# Fitting a nanobody to a charged face of YgiN

How does a binder grip a surface crowded with charge? The target, the quinol monooxygenase YgiN from an unclassified Candidatus Kentron, offers a helical face where acidic side chains surround a few hydrophobic ones, beside a loop carrying both charges. Covering a charged group strips away its water, so a binder must offer something in return.

Target sequence: MSVNVFVELKVKKDRLDEFKVFMEEQISAMVGREGFFSVTFTQSQDDPSMFFLLSAWDTEERCQEHREWRREKGDIDTFKEYLVEDPRRIVCNQIKHTENKGKQSG

Starting nanobody sequence: QVQLQESGGGLVQAGGSLRLSCKASGIVSSIFSMTWYRQAPGKERELVALIYDNGRASTVDSVKGRFTISRDNVQNTVYLEMNNLKPEDTAVYYCNAALKKEDDSYWGQGTQVTVSS

In silico complex, binder last:
Amino acid sequence: MSVNVFVELKVKKDRLDEFKVFMEEQISAMVGREGFFSVTFTQSQDDPSMFFLLSAWDTEERCQEHREWRREKGDIDTFKEYLVEDPRRIVCNQIKHTENKGKQSG
Amino acid sequence: QVQLQESGGGLVQAGGSLRLSCKASGIVSSIFSMTWYRQAPGKERELVALIYDNGRASTVDSVKGRFTISRDNVQNTVYLEMNNLKPEDTAVYYCNAALKKEDDSYWGQGTQVTVSS
Repeated sequence: MSVNVFVELKVKKDRLDEFKVFMEEQISAMVGREGFFSVTFTQSQDDPSMFFLLSAWDTEERCQEHREWRREKGDIDTFKEYLVEDPRRIVCNQIKHTENKGKQSG
Repeated sequence: QVQLQESGGGLVQAGGSLRLSCKASGIVSSIFSMTWYRQAPGKERELVALIYDNGRASTVDSVKGRFTISRDNVQNTVYLEMNNLKPEDTAVYYCNAALKKEDDSYWGQGTQVTVSS
């Protein structure tokens, strides 16, 4: 995996459940997109209004293409209505990925 | 401010259908989303379906294919069509409206749905 993108999201307190549904649909729509490897969507235990995305992409360019596609659909505007402030976004080179579990089950 | 009034609940046999309505009044032009929640006895309130001001709709996996959310912009009413009802769908169903540029949301008083086996 080539790059990881961390996104920190502060969500309006009365919109948490709606945001989860919105994000789950956005994430499901990513399946099959070229250059997309994975995404983990998480919520802070200490502050339930804080959410984090960790995505993995072939290149930063592939991630940017996905963001432009979402903008063209108007999904960025909907996304912004959930947030208290602009997202914080950090692009990282992946150094190593390791999983502790054995093979998958059907 | 927005006021919400739910209707359409009742007692139905398993496999049956109901249509819930949520009529919005007040400053309805600022509504960002309308959402149906439900709460069964002893359980936390859970989101079931939502619809945005642009007409895009979503349902959670547990009811996908059985429940459909829709809206009538002329009457400012959101519907929840519930088909193939199961005893597990028994709950009080609540309508919620989220407004643009506000953190708070507005709730209706709820309507009881009871599905007998």

Every structure here, and every gain or loss, is a computational estimate rather than a measurement. Residues are numbered sequentially along each chain, not by an antibody scheme. Each variant is made from the best design so far and compared with it. Substitutions are always in the binder, mostly in its recognition loops, CDR1, CDR2 and CDR3.

## The three loops

What happens when K101V puts a short, branched side chain into CDR3?

Result: The modelled interaction gets much weaker. K101 only grazes the target's K12 and E81, yet with valine no reliable complex is predicted. Such slight contacts do not explain the loss, and lysine stays.

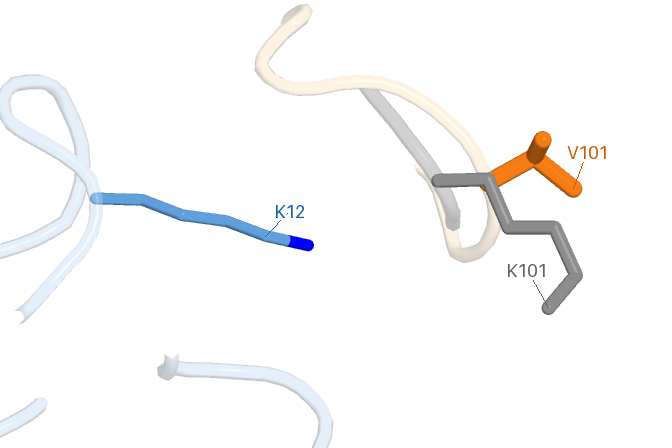
K101V near the target's K12, with the old side chain gray, the new one orange and target residues blue. The close-ups each come from a single predicted structure, whose polar contacts are dashed; the description keeps to bonds found in a majority of the models.

What does Y52F do by removing a hydroxyl from CDR2?

Result: It is computed to be unfavorable. Y52 rests against the target's T78 and Y82 and hydrogen-bonds to Y82, while the variant has no dependable pose. Phenylalanine keeps the ring, so the missing hydrogen bond is the likely cause. Tyrosine stays.

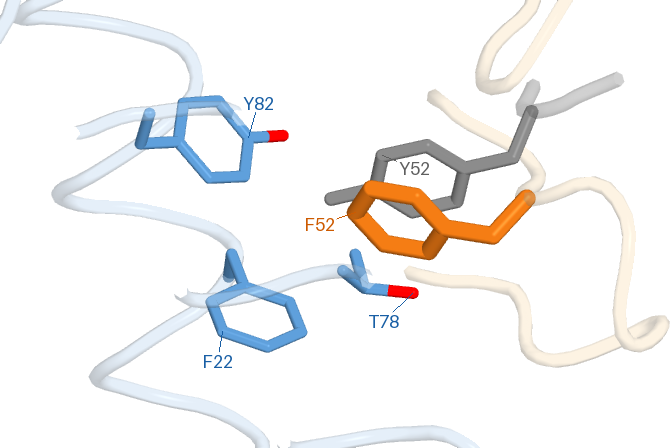
Y52F with the target's F22, T78 and Y82.

And if S33Y adds a ring to CDR1?

Result: The modelled interaction gets stronger, and Y33 is carried forward. Serine hardly reaches the target's E18, whereas tyrosine lies against R15, E18 and Y82. The binder's T35, Y37 and L50 also settle against E18, although T35 loses its hydrogen bond to it. The ring probably fills spare room, and its polar tip suits charged neighbors.

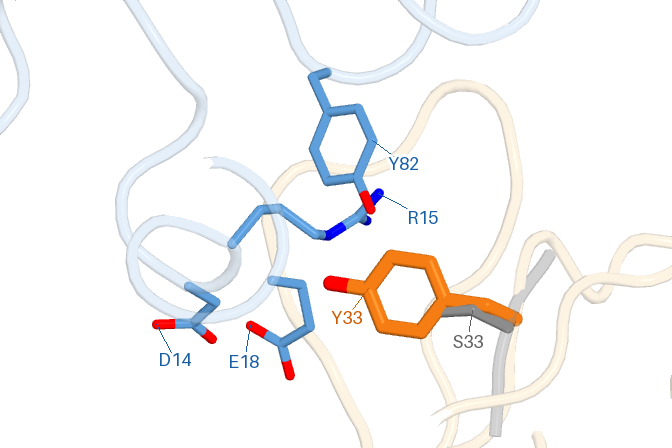
S33Y among the target's D14, R15, E18 and Y82.

How does CDR3 respond to the extra bulk of A98I?

Result: The substitution is computed to be strongly unfavorable and is dropped. The methyl group of A98 sits against the target's R15, and with isoleucine the binder cannot be placed reliably. There may be room here for little more than a methyl.

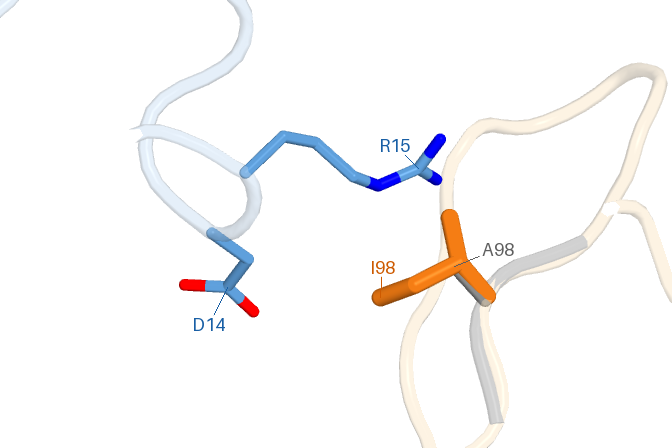
A98I laid onto the earlier pose, beside the target's D14 and R15.

What about an aromatic side chain in CDR3, through K101Y?

Result: The modelled interaction weakens sharply, so lysine remains. In the best design so far, the backbone of K101 hydrogen-bonds to the target's E81. The variant yields no trustworthy pose. Tyrosine could make the same backbone bond, so it may, like valine, disturb the shape of the loop.

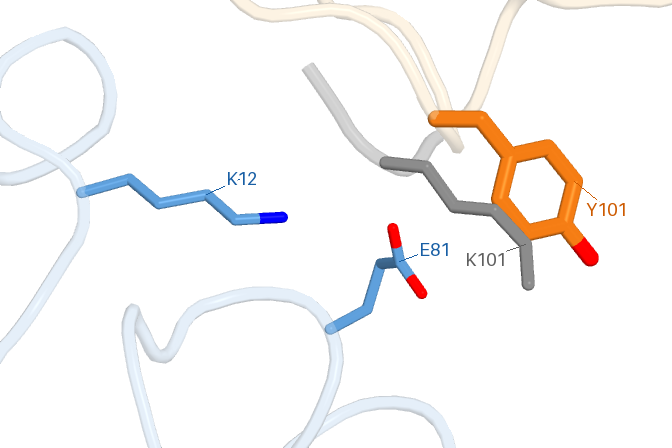
K101Y laid onto the earlier pose, near the target's K12 and E81.

What follows from pairing L50Y in CDR2 with the charge reversal K101D?

Result: Together they are computed to be highly unfavorable, and neither is kept. L50 leans on the target's E18, K101 bonds through its backbone to E81, and the variant finds no convincing fit. Tyrosine may crowd the helix, or aspartate may repel E81; the pair cannot tell us which.

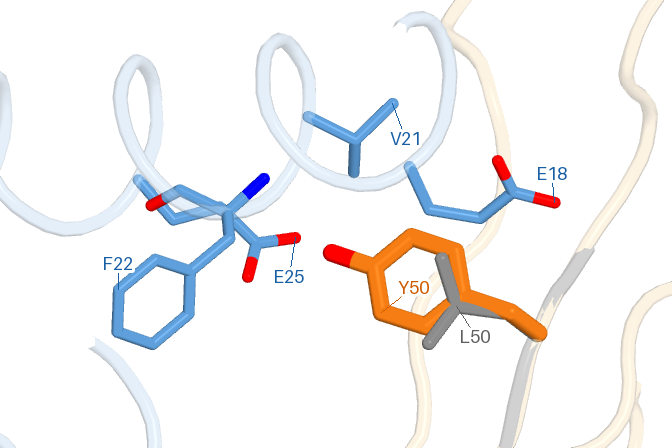
L50Y laid onto the earlier pose, facing the target's E18, V21, F22 and E25.

## Around the target's D14, R15 and E18

What does Y33N do, trading the CDR1 ring for a small amide?

Result: The modelled interaction gets weaker. Asparagine hydrogen-bonds to the target's E18 but gives up the packing against R15, E18 and Y82, and the binder's T35, Y37 and L50 lose their packing on E18. Taken with serine, this suggests that filling the space matters more than a polar contact alone. Y33 stays.

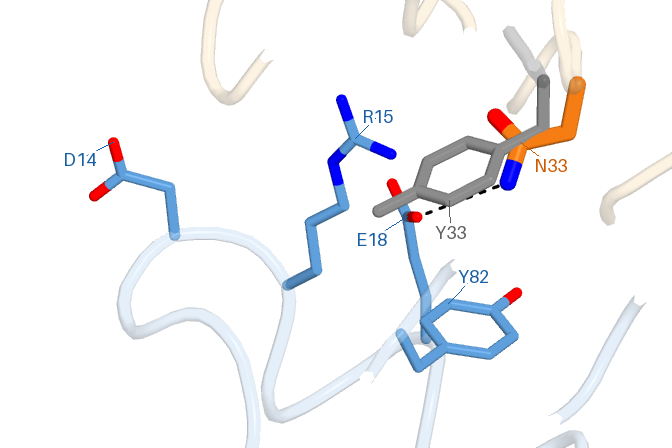
Y33N with the target's D14, R15, E18 and Y82.

And the same amide toward the end of CDR3, through S105N?

Result: The substitution is computed to be favorable and joins the best design so far. S105 meets the target's D14 through a backbone hydrogen bond. N105 packs against D14 and hydrogen-bonds both to its backbone and to R15. An amide can donate and accept, which plausibly suits this polar loop. Elsewhere, the binder's R56 gains a salt bridge to the target's E25.

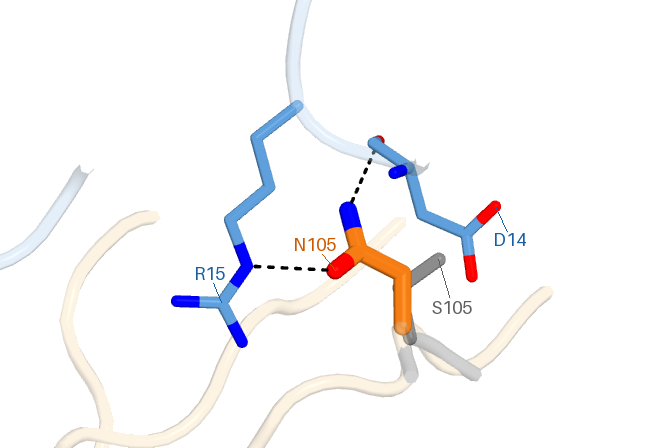
S105N beside the target's D14 and R15.

## CDR1 and CDR2 along the helices

What happens when T35S and S58G trim a side chain each in CDR1 and CDR2?

Result: The modelled interaction becomes far weaker, and both are discarded. T35 packs against the target's E18, and S58 hydrogen-bonds to E25. Removing threonine's methyl and serine's hydroxyl leaves no reliable pose, though either loss could be responsible.

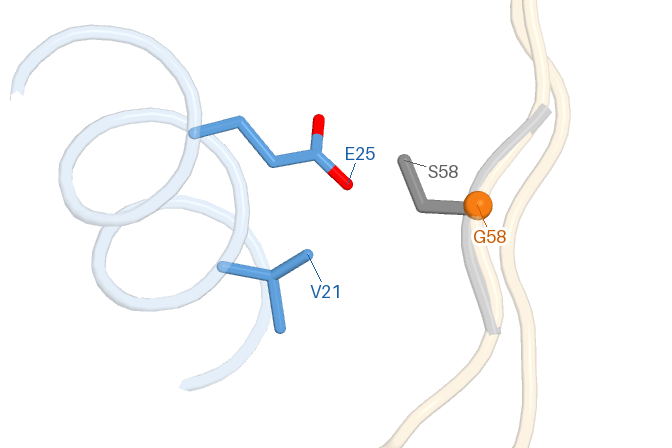
S58G laid onto the earlier pose, near the target's V21 and E25.

How do F32Y in CDR1 and Y52G in CDR2 fare together?

Result: The pair is computed to be very unfavorable and is set aside. F32 lies against the target's T78, E81 and Y82, and Y52 shares T78 and Y82. No credible complex emerges. Glycine removes both the ring and the hydrogen bond of Y52, a plausible cost, but F32Y may contribute too.

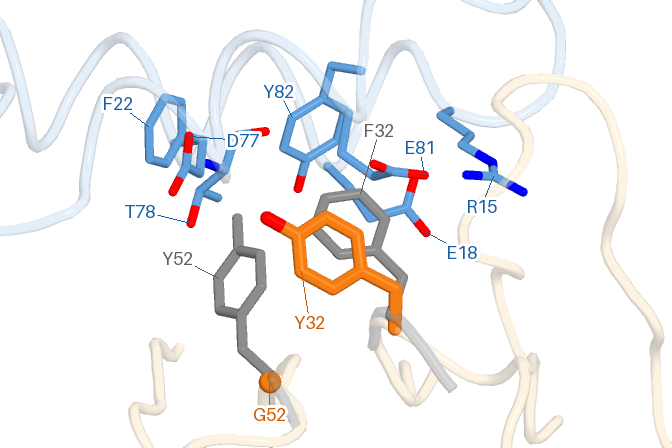
F32Y and Y52G laid onto the earlier pose, with target residues including T78, E81 and Y82.

What do positive charges do on this acidic face, with L50K in CDR2 and N96R at the base of CDR3?

Result: They make the modelled interaction much weaker and are not kept. L50 packs on the target's E18, which N96 only brushes, and the variant's placement is uncertain. Opposite charges attract, but long charged side chains may not fit where other binder residues already surround E18. Neither substitution can be blamed alone.

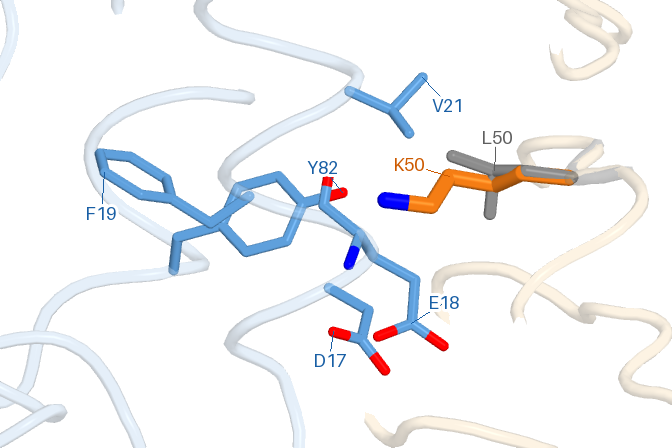
L50K laid onto the earlier pose, with target residues including D17, E18 and V21.

## CDR3 and its neighbors

What if K101G and D104I remove two charges from CDR3?

Result: The modelled interaction strengthens, and both are carried forward. G101 retains the backbone hydrogen bond to the target's E81, so that bond needs no lysine. D104 lies close to the like-charged D14 of the target, whereas I104 only skims D14 and R15. The binder's D103 also gains a salt bridge to K12. Relief of repulsion may help, as may glycine's freedom to bend, but their shares cannot be separated.

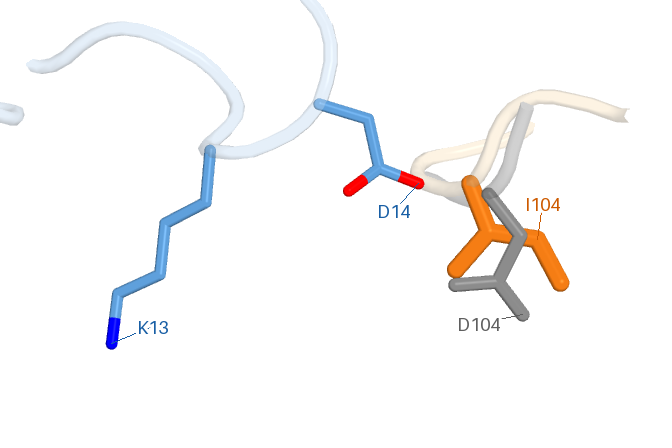
D104I near the target's K13 and D14.

What about removing the neighboring charge with D103F?

Result: This is computed to be strongly unfavorable. D103 packs against the target's K12 and forms the salt bridge that phenylalanine cannot, and the variant has no dependable pose. Aspartate stays, probably useful here because it faces a positive charge.

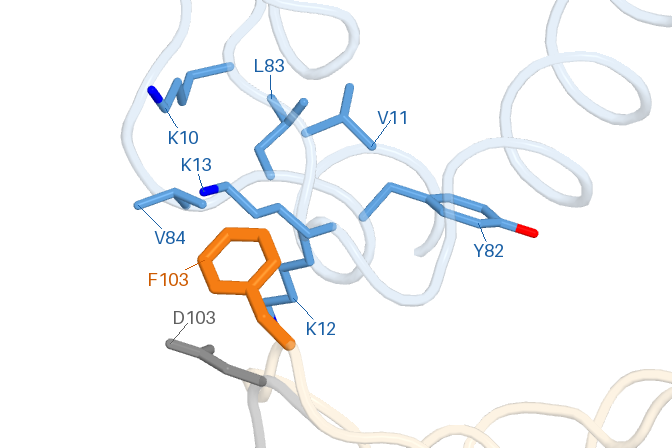
D103F laid onto the earlier pose, with target residues including K10, K12 and K13.

How does the binder take F32L in CDR1 together with G101M?

Result: The modelled interaction is far weaker, so neither is adopted. F32 covers the target's T78, E81 and Y82, while the backbone of G101 bonds to E81. The variant cannot be positioned reliably. Leucine may cover less than the flat ring, or methionine may restrict the loop.

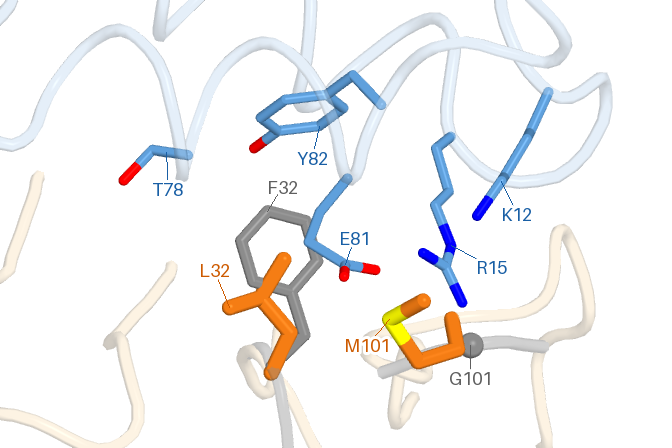
F32L and G101M laid onto the earlier pose, with target residues including T78, E81 and Y82.

What does E102Y do in the middle of CDR3?

Result: It is computed to be highly unfavorable, and glutamate stays. E102 hydrogen-bonds through its backbone to the target's K12 and R15, and with tyrosine no trustworthy complex appears. Backbone contacts alone do not explain this, though losing a negative charge near these basic residues may matter.

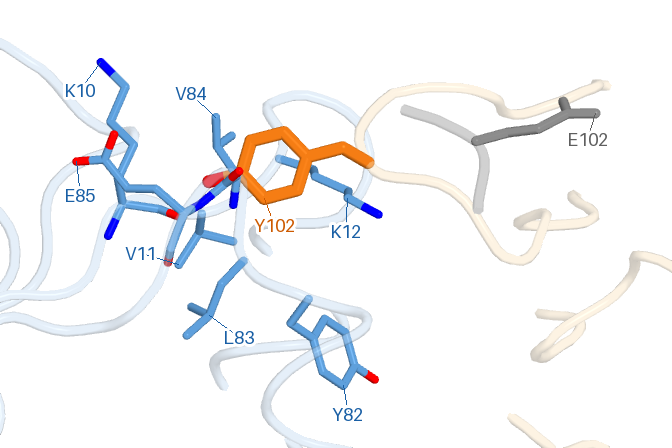
E102Y laid onto the earlier pose, with target residues including K10, K12 and E85.

What comes of combining Y52R in CDR2 with N105Y in CDR3?

Result: The modelled interaction gets much weaker, and both are dropped. Y52 packs on the target's T78 and Y82 and hydrogen-bonds to Y82, while N105 bonds to D14 and R15. The variant finds no convincing fit. Both sets of contacts are at risk, so the cause remains open.

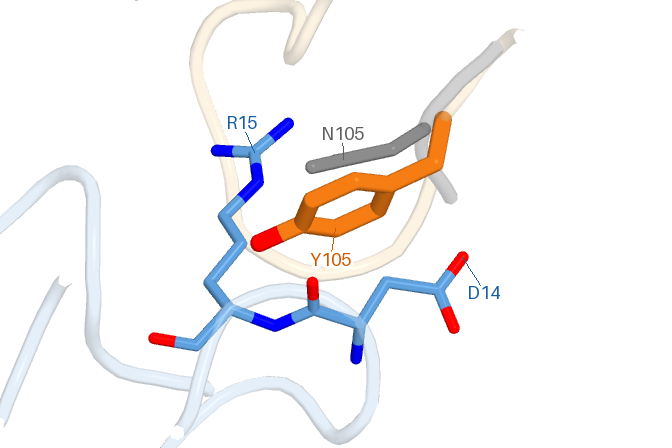
N105Y laid onto the earlier pose, beside the target's D14 and R15.

## CDR1 and CDR2 at the edges of the site

What does F32Y do on its own?

Result: The substitution is computed to be very unfavorable, so F32 stays. Phenylalanine nestles against the target's T78, E81 and Y82, and adding just a hydroxyl leaves no reliable pose. That group may lack room, or a partner to replace its water.

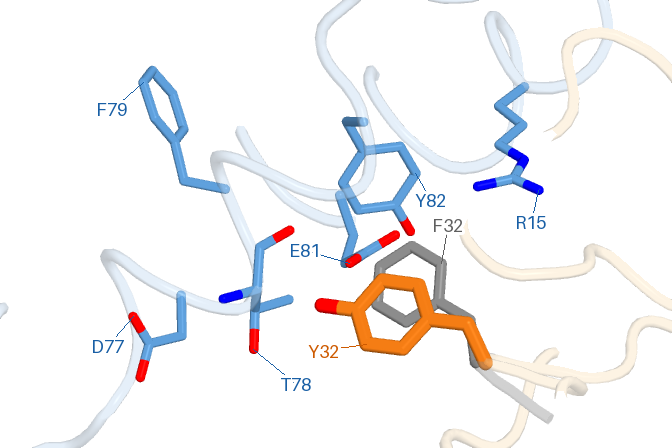
F32Y laid onto the earlier pose, with target residues including D77, T78, E81 and Y82.

And F32Y accompanied by S58W in CDR2?

Result: Again the modelled interaction weakens greatly, with no credible pose, and neither is kept. Besides altering the ring that meets the target's T78, E81 and Y82, this variant removes the serine hydroxyl that bonds to E25. Since F32Y alone is already costly in the predictions, we learn little about tryptophan.

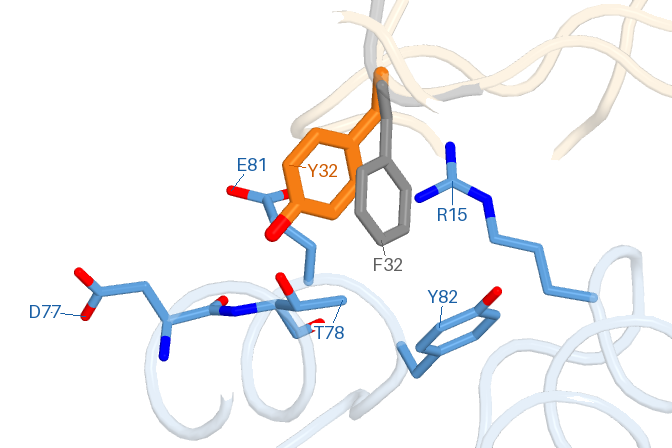
F32Y from the paired variant, laid onto the earlier pose near target residues including T78, E81 and Y82.

## What this target asks of a binder

The best design overall carries S33Y, K101G, D104I and S105N. Its modelled interaction is much stronger than that of the starting nanobody, and its interface is predicted with confidence.

Final nanobody sequence: QVQLQESGGGLVQAGGSLRLSCKASGIVSSIFYMTWYRQAPGKERELVALIYDNGRASTVDSVKGRFTISRDNVQNTVYLEMNNLKPEDTAVYYCNAALKGEDINYWGQGTQVTVSS

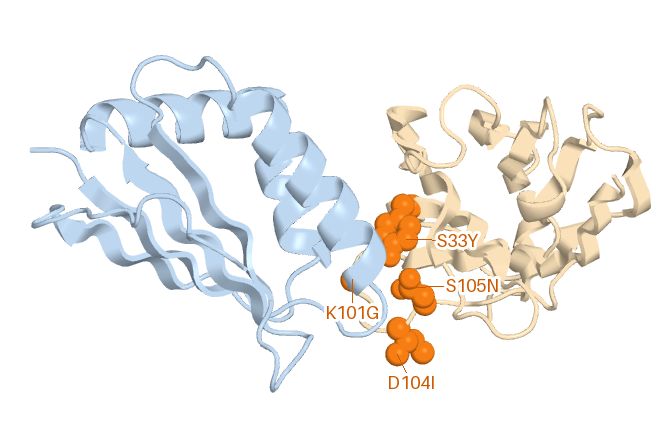
The whole final complex, target pale blue and binder pale orange, with side chains that differ from the start as orange spheres.

On the helices, the predictions favor aromatic rings around the target's Y82: phenylalanine at binder position 32, a space-filling tyrosine at 33, and a hydrogen-bonding tyrosine at 52. The target's E18 is enclosed by the binder's Y33, T35, Y37, L47 and L50, with hydrogen bonds from the tyrosines and threonine, while R56 and S58 meet the target's E25. These supporting residues are untested or tested only in pairs.

In CDR3, the predictions favor a small alanine at 98 against the target's R15, glutamate at 102, aspartate at 103 opposite K12, and an amide at 105 for D14 and R15. Glycine at 101 and an uncharged residue at 104 are favored as a pair.

The predictions argue against adding a hydroxyl at 32, removing one at 52, shrinking 33, enlarging 98, placing valine or tyrosine at 101, and replacing the acids at 102 or 103 with rings.